Q: The target is a PAS domain-containing protein from Ferrovibrio: MTFSPARHLVPLLRPPQANLDAAQAARHQAHYGLVRDFLDYYISIHPGDALPTRTVFDPTAIPRLLPNLVLAEVVHQPDIARPRFRIKVAGDEVVQAMRMPLNGRFLDEIANTNEPTARFPIETRHSVVENGCLIYRRGQPRMRFSLDYAEVEYVHCPLAEDGVTVDHIVSIIYYKALETVTG

The starting design is a 66-residue minibinder: SEAAQVDAAFKELFGSLPDDITEDELDKAIMDYLAKQPQLSQIAKDKVAYQTVEAWKDARGLVDPL

In silico complex, binder last:
């Protein structure tokens, strides 16, 4: 006798989405002002259905957001099937949260483990590249970060000089500190 | 297609997981499942693992710091 493997299929992950639509949806969901302000800027430079360019992305337009900004370069190598991600710039709030140097480093130098739950920082960037679409999340932090922060809110946004082929990922990451409990 | 293989593997794996599965148990369950899928490329395996971890986090409201 053969049993059905499951009665209820888990719902599919979100359907594919055009990046501008995803940015507008993330903007409606965004809770913290820093993330909302970043998305307002990112939407403002979005050229219709094409992706924004690194050239148009101007950090001097968003100076108050720079401590929480990460800019990563998508690096292709001839003998590697998937790209690597090099952190070109990471703001001081991100460096403090990670408690390690980030600037100039590849993500595979930071997240070098075979455990699936530890590899997702790299796979998240692969998803942005492969789908040409940003990723937005807000929630409670995992691992040691739950000791310092009550919540994390972020977006990882594609940039493409040709409007299609993602060559950079610009991110904003907000860390909500744990409040001191008073009796 | 590879996308169809990833989707089918994700649905089978995630649908088999206990609702109260812990992070350590999740890593083991993913690695054990994928070890039995020699037909999947390493990229496909990575995608199945990623989607499974994302679904597990989403159900629990969890986010990573980077």
């Amino acid at each position: 006798m053969t049993f059905s493997p499951a009665r209820h299929l888990v719902p599919l992950l979100r359907p594919p989405q055009a990046n501008l639509d995803a940015a507008q949806a993330a903007r409606h969901q965004a809770h913290y002002g820093l993330v909302r302000d970043f998305l307002d800027y990112y939407i403002s430079i979005h050229p219709g259905d094409a992706l924004p360019t690194r050239t148009v992305f101007d950090p001097t337009a968003i100076p108050r957001l720079l401590p929480n900004l990460v800019l990563a370069e998508v690096v292709h190598q001839p003998d590697i099937a998937r790209p690597r991600f090099r952190i070109k710039v990471a703001g001081d709030e991100v460096v403090q949260a990670m408690r390690m140097p980030l600037n100039g480093r590849f993500l595979d130098e930071i997240a070098n483990t075979n455990e699936p739950t530890a590899r997702f920082p790299i796979e998240t960037r692969h998803s942005v590249v492969e789908n040409g679409c940003l990723i937005y999340r807000r929630g409670q932090p995992r691992m040691r970060f739950s000791l310092d922060y009550a919540e994390v809110e972020y977006v990882h946004c594609p940039l493409a000089e040709d409007g299609v082929t993602v060559d950079h990922i610009v991110s904003i990451i907000y860390y909500k500190a744990l409040e001191t409990v008073t009796g | 297609s590879e996308a169809a293989q990833v989707d089918a593997a994700f649905k089978e794996l995630f649908g088999s997981l206990p609702d109260d599965i812990t992070e350590d148990e999740l890593d083991k369950a993913i690695m054990d499942y994928l070890a039995k899928q020699p037909q999947l490329s390493q990229i496909a395996k990575d995608k199945v693992a990623y989607q499974t971890v994302e679904a597990w986090k989403d159900a629990r409201g969890l986010v990573d710091p980077l």

How does it sit?

A: Every structure and outcome here is a prediction, with no measurements behind it. The binder's second and third helices rest against the target's Pro116 and Thr117, with the third continuing past Glu123 toward Glu130. Its C-terminal tail runs along the target's Arg137 to Gln140 and ends near Met98 and Tyr175.

Q: What is the predicted binding consequence of p.Asp27Asn?

A: Improvement. In the binder's second helix, Asp27 hydrogen-bonds to the target's Thr117 but sits near the negative Glu115. Asparagine keeps the shape and hydrogen bonds without the charge, probably relieving repulsion. This variant becomes the template, the best design so far and the base for further mutations.

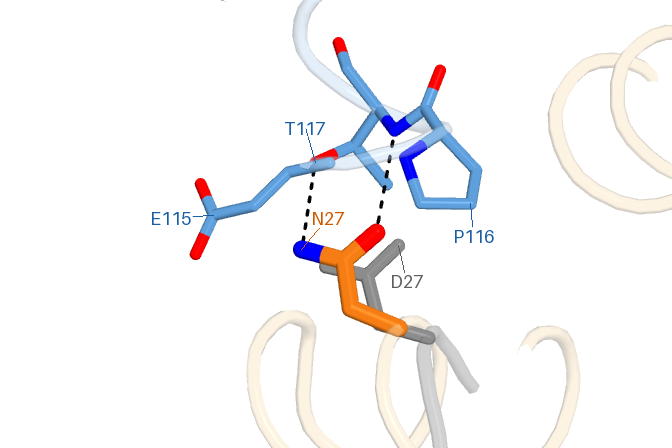
Binder p.Asp27Asn, old side chain gray and new orange, with target Glu115, Pro116 and Thr117 in blue. These views use one predicted model apiece and draw its polar contacts as dashes; only those that persist from model to model count as bonds in the text.

Q: How does p.Ala49Trp alter the modelled interaction?

A: It is greatly diminished. Ala49, in the third helix, just grazes the target's Pro116. Tryptophan contacts Pro116 and Phe120, but binder Asn27 loses its hydrogen bonds to target Thr117, and binder Ile30 leaves Pro116. The bulk seems to pry the second helix away.

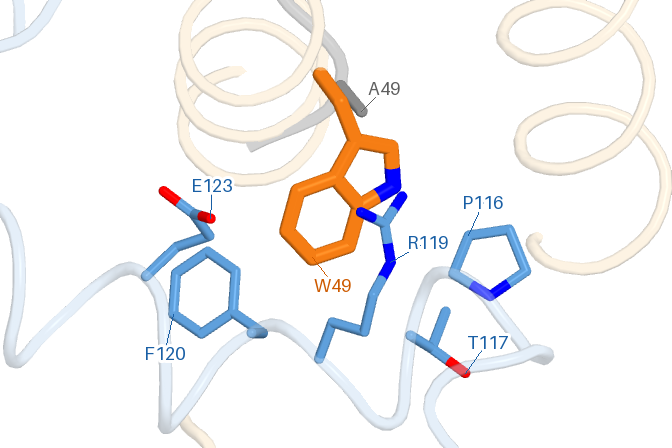
p.Ala49Trp beside target Pro116 and Phe120.

Q: If the binder carried p.Tyr50His, would predicted binding get stronger?

A: No, it would weaken. Both rings lie against the target's Glu123 and Thr124, but the smaller, more polar histidine may cover them less well. Binder Lys57 also comes near the like-charged target Arg142.

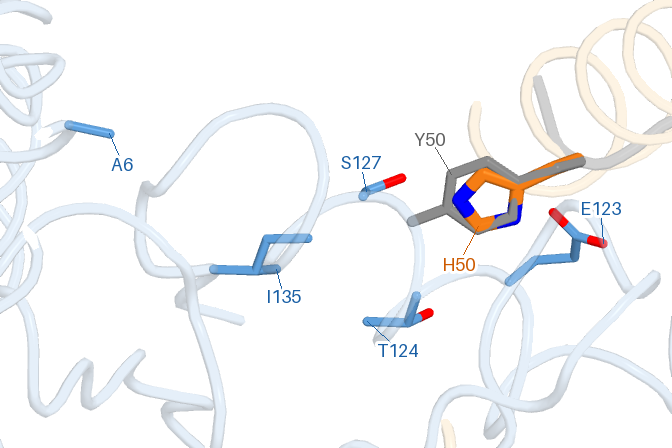
p.Tyr50His with target Glu123 and Thr124.

Q: How is p.Ala3Gln expected to affect recognition of the target?

A: Recognition is essentially unchanged. Ala3, in the first helix, touches the target's Leu9, while glutamine finds no lasting partner. That contact appears dispensable, and the template stays.

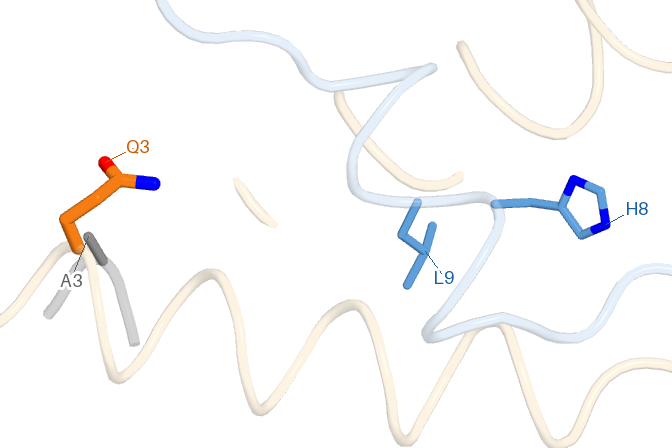
p.Ala3Gln near target His8 and Leu9.

Q: What is the predicted effect of p.Glu23Asn on binding, in brief?

A: Practically none. Glu23, in the second helix, hydrogen-bonds to the target's Thr117 and forms a salt bridge with Arg142. Asparagine hydrogen-bonds to both, which may make up for the lost charge pair. The mutation is not kept.

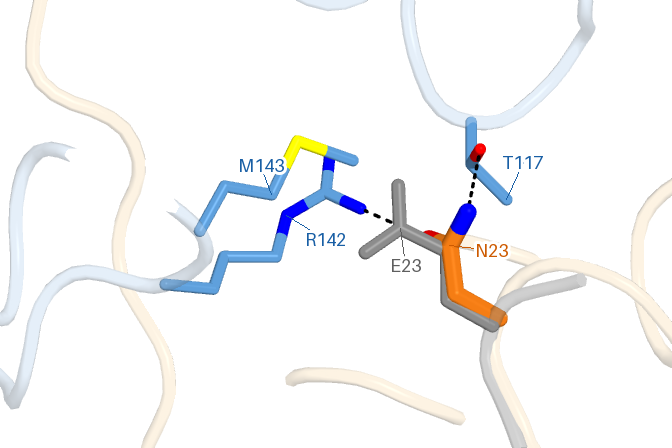
p.Glu23Asn with target Thr117, Arg142 and Met143.

Q: What does p.Ile43Trp do to the computed interaction?

A: It diminishes it. Ile43, in the third helix, rests against the target's Arg82. Tryptophan keeps that contact and adds a hydrogen bond to target Glu130, so the contacts alone do not explain the decline.

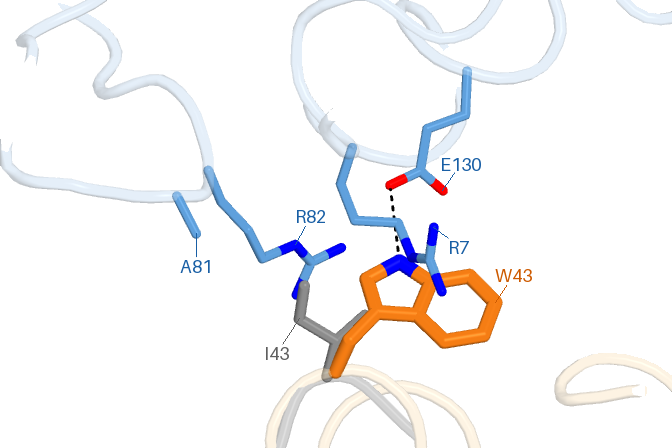
p.Ile43Trp beside target Arg82 and Glu130.

Q: Would p.Asp7Val strengthen predicted binding?

A: No, it would weaken sharply, leaving no reliable placement for the binder. Asp7 has no persistent target contact, so the cause is unclear. Valine, which favors helices poorly, might unsettle the first helix.

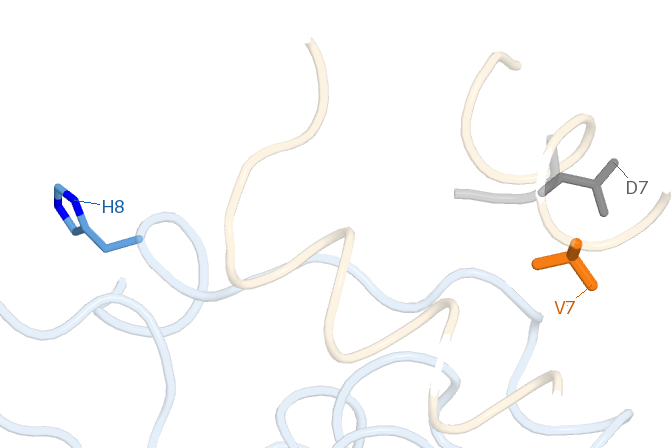
p.Asp7Val near target His8.

Q: How does p.Lys47Gln alter modelled recognition?

A: Recognition worsens greatly. Lys47, in the third helix, forms a salt bridge with the target's Glu130. Neutral glutamine makes no stable contact, and binder Ile43 loses target Arg82. The charge pair probably anchors this end of the helix.

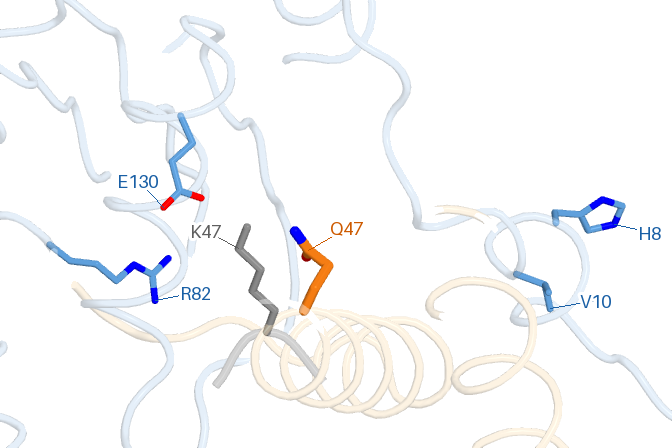
p.Lys47Gln with target Arg82 and Glu130.

Q: How would you sum up the predicted binding consequence of p.Pro65Leu?

A: A large improvement. In the tail, Pro65 touches the target's Met98, Phe120 and Phe145, and its backbone hydrogen-bonds to Tyr175. Leucine keeps that bond and nestles against Phe145 and Tyr175, suggesting that a longer hydrophobic side chain suits these rings. Binder Glu23 and Asp24 also gain salt bridges to target Arg144. The template now carries p.Asp27Asn and p.Pro65Leu.

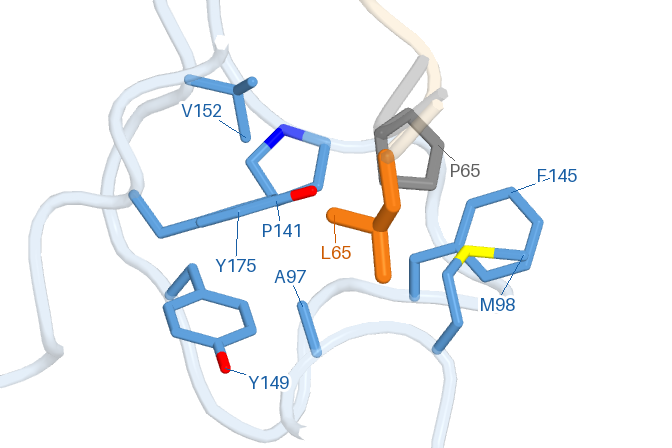
p.Pro65Leu among target Met98, Phe145 and Tyr175.

Q: How does p.Asp64Leu change the predicted interaction?

A: It is severely diminished, with no dependable docking position. Asp64, in the tail, touches the target's Pro121 and forms a salt bridge with Arg142. Leucine cannot pair with that charge, which may loosen the tail.

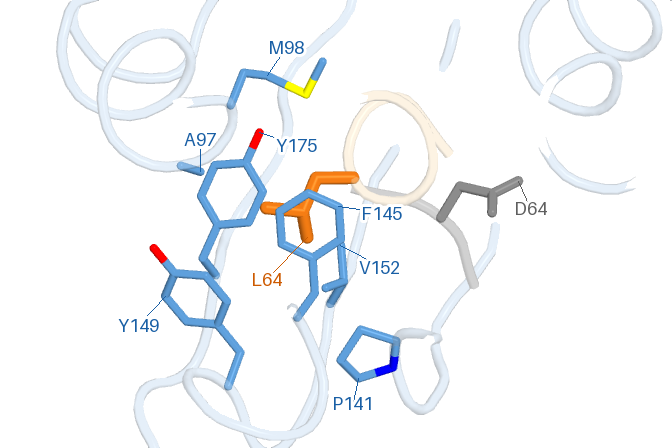
p.Asp64Leu with target Met98, Pro141 and Phe145.

Q: With p.Asn27Arg, would the binder be expected to hold more tightly?

A: No, far less tightly, and its position becomes uncertain. Asn27 fits against the target's Glu115, Pro116 and Thr117, hydrogen-bonding to Thr117. Arginine might attract Glu115, but is probably too long to preserve that fit.

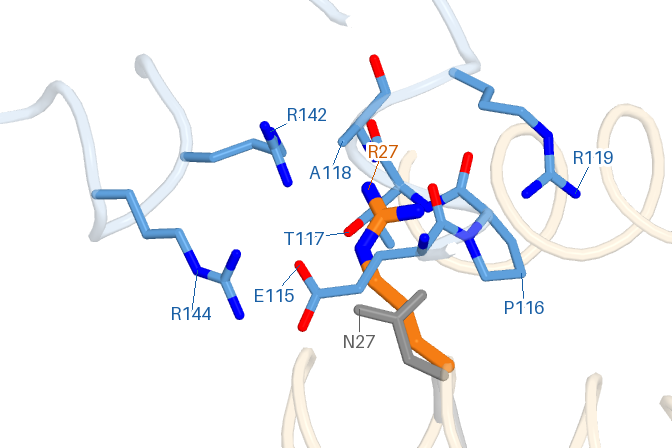
p.Asn27Arg laid onto the template's pose, with target Glu115, Pro116 and Thr117.

Q: What happens to predicted recognition with p.Val63Arg?

A: It worsens markedly, and no convincing complex emerges. Val63 lies against the target's Arg137, Arg138, Gly139 and Val152, pairing its backbone with those of Gln140 and Arg142. A long, positive side chain likely suits neither the space nor the nearby arginines.

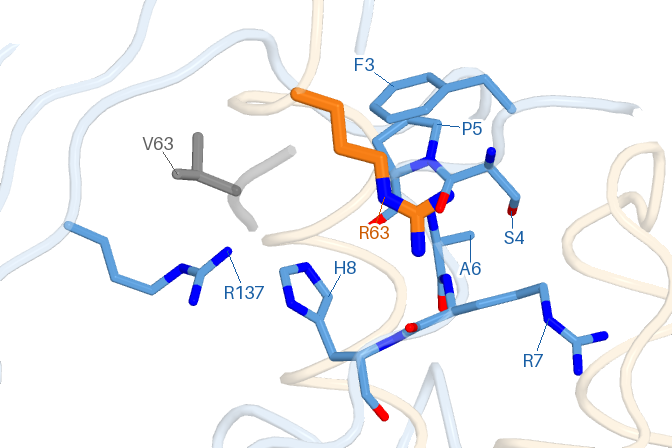
p.Val63Arg laid onto the template's pose, with target Arg7, His8 and Arg137.

Q: Briefly, what is the computed binding consequence of p.Leu62Glu?

A: Little or none. Both residues touch the target's Arg142 from the tail. The variant loses a backbone hydrogen bond to target Arg137, along with the salt bridges from binder Glu23 and Asp24 to target Arg144 and from binder Asp64 to target Arg142. The contacts do not show why this costs so little. The template stays.

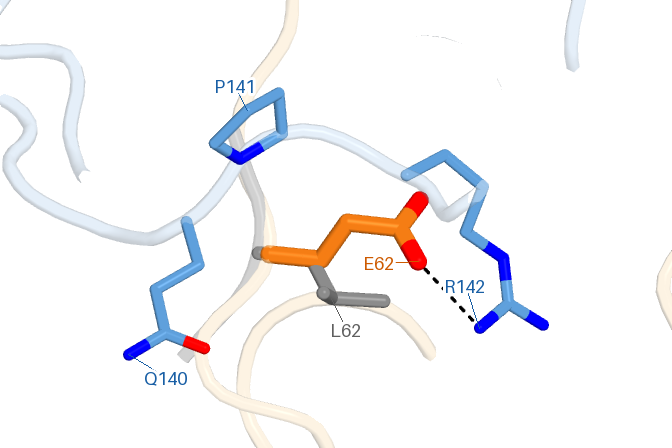
p.Leu62Glu beside target Gln140, Pro141 and Arg142.

Q: How does p.Glu54His affect the modelled interaction?

A: It is greatly diminished, with no trustworthy binding arrangement. Glu54, in the third helix, contacts the target's Phe120. It pairs with target Arg137 in the starting design, though not in the template, so its negative charge may matter, but that is tentative.

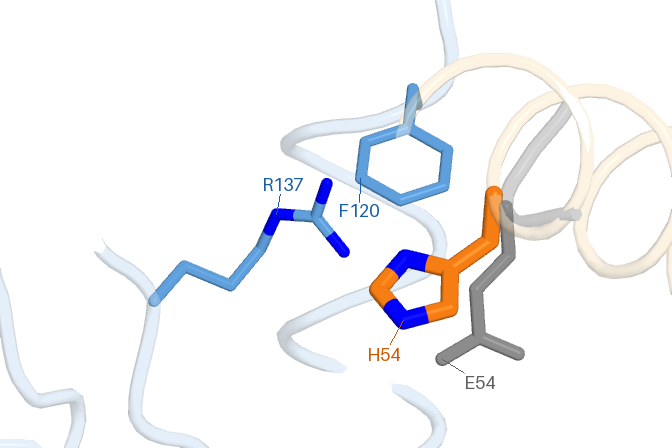
p.Glu54His laid onto the template's pose, with target Phe120 and Arg137.

Q: Would predicted binding get stronger with p.Ala49Pro?

A: No, much weaker, and the binder cannot be placed with confidence. Ala49 now sits against the target's Pro116. Proline lacks the backbone hydrogen a helix needs and probably distorts the third helix. Together with the tryptophan variant, this suggests a need for something small and helix-friendly.

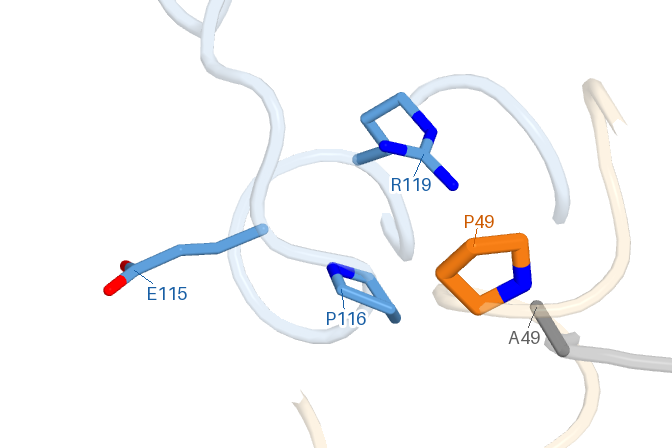
p.Ala49Pro laid onto the template's pose, with target Glu115, Pro116 and Arg119.

Q: How does p.Gly15Glu alter predicted recognition?

A: Recognition worsens greatly. Neither residue makes lasting contact with the target from this first-helix position, so the contacts offer no explanation. Glycine may allow a backbone shape the binder's fold needs.

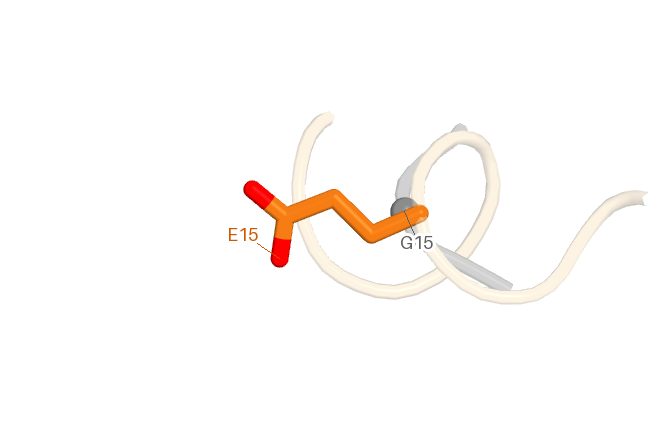
p.Gly15Glu, with no target residue close enough to draw.

Q: Which design comes out best overall?

A: The one carrying p.Asp27Asn and p.Pro65Leu, predicted to bind far better than the starting design, with a confidently modelled interface.

Its sequence is: SEAAQVDAAFKELFGSLPDDITEDELNKAIMDYLAKQPQLSQIAKDKVAYQTVEAWKDARGLVDLL

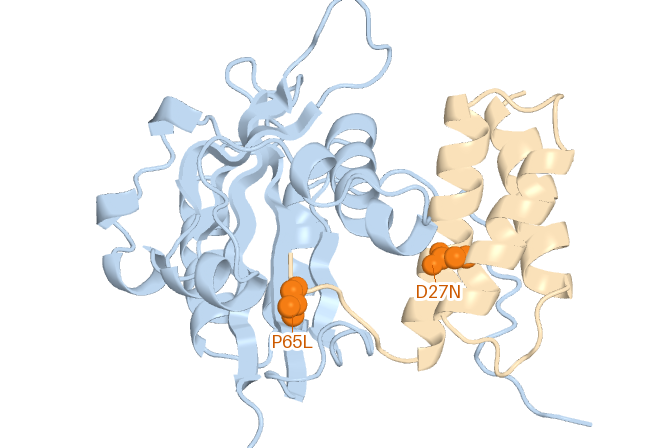
The final complex, target pale blue and binder pale orange, with the side chains of p.Asp27Asn and p.Pro65Leu as orange spheres.

Q: What does this target want from a binder?

A: In the helices, the predictions favor a compact, neutral hydrogen-bonding residue at binder position 27 against target Thr117, a small residue at 49 beside target Pro116, tyrosine at 50 over target Glu123 and Thr124, and a positive charge at 47 facing target Glu130. Binder Ile43 and Glu54 are best retained.

In the tail, they favor valine at 63 along the target's strand, an acid at 64 near target Arg142, and leucine at 65 against target Phe145 and Tyr175. Binder positions 3, 23 and 62 tolerate the substitutions tried.

They disfavor tryptophan at binder positions 43 and 49, arginine at 27 and 63, and proline within the third helix. They also caution against replacing binder Asp7 or Gly15, even though neither steadily touches the target.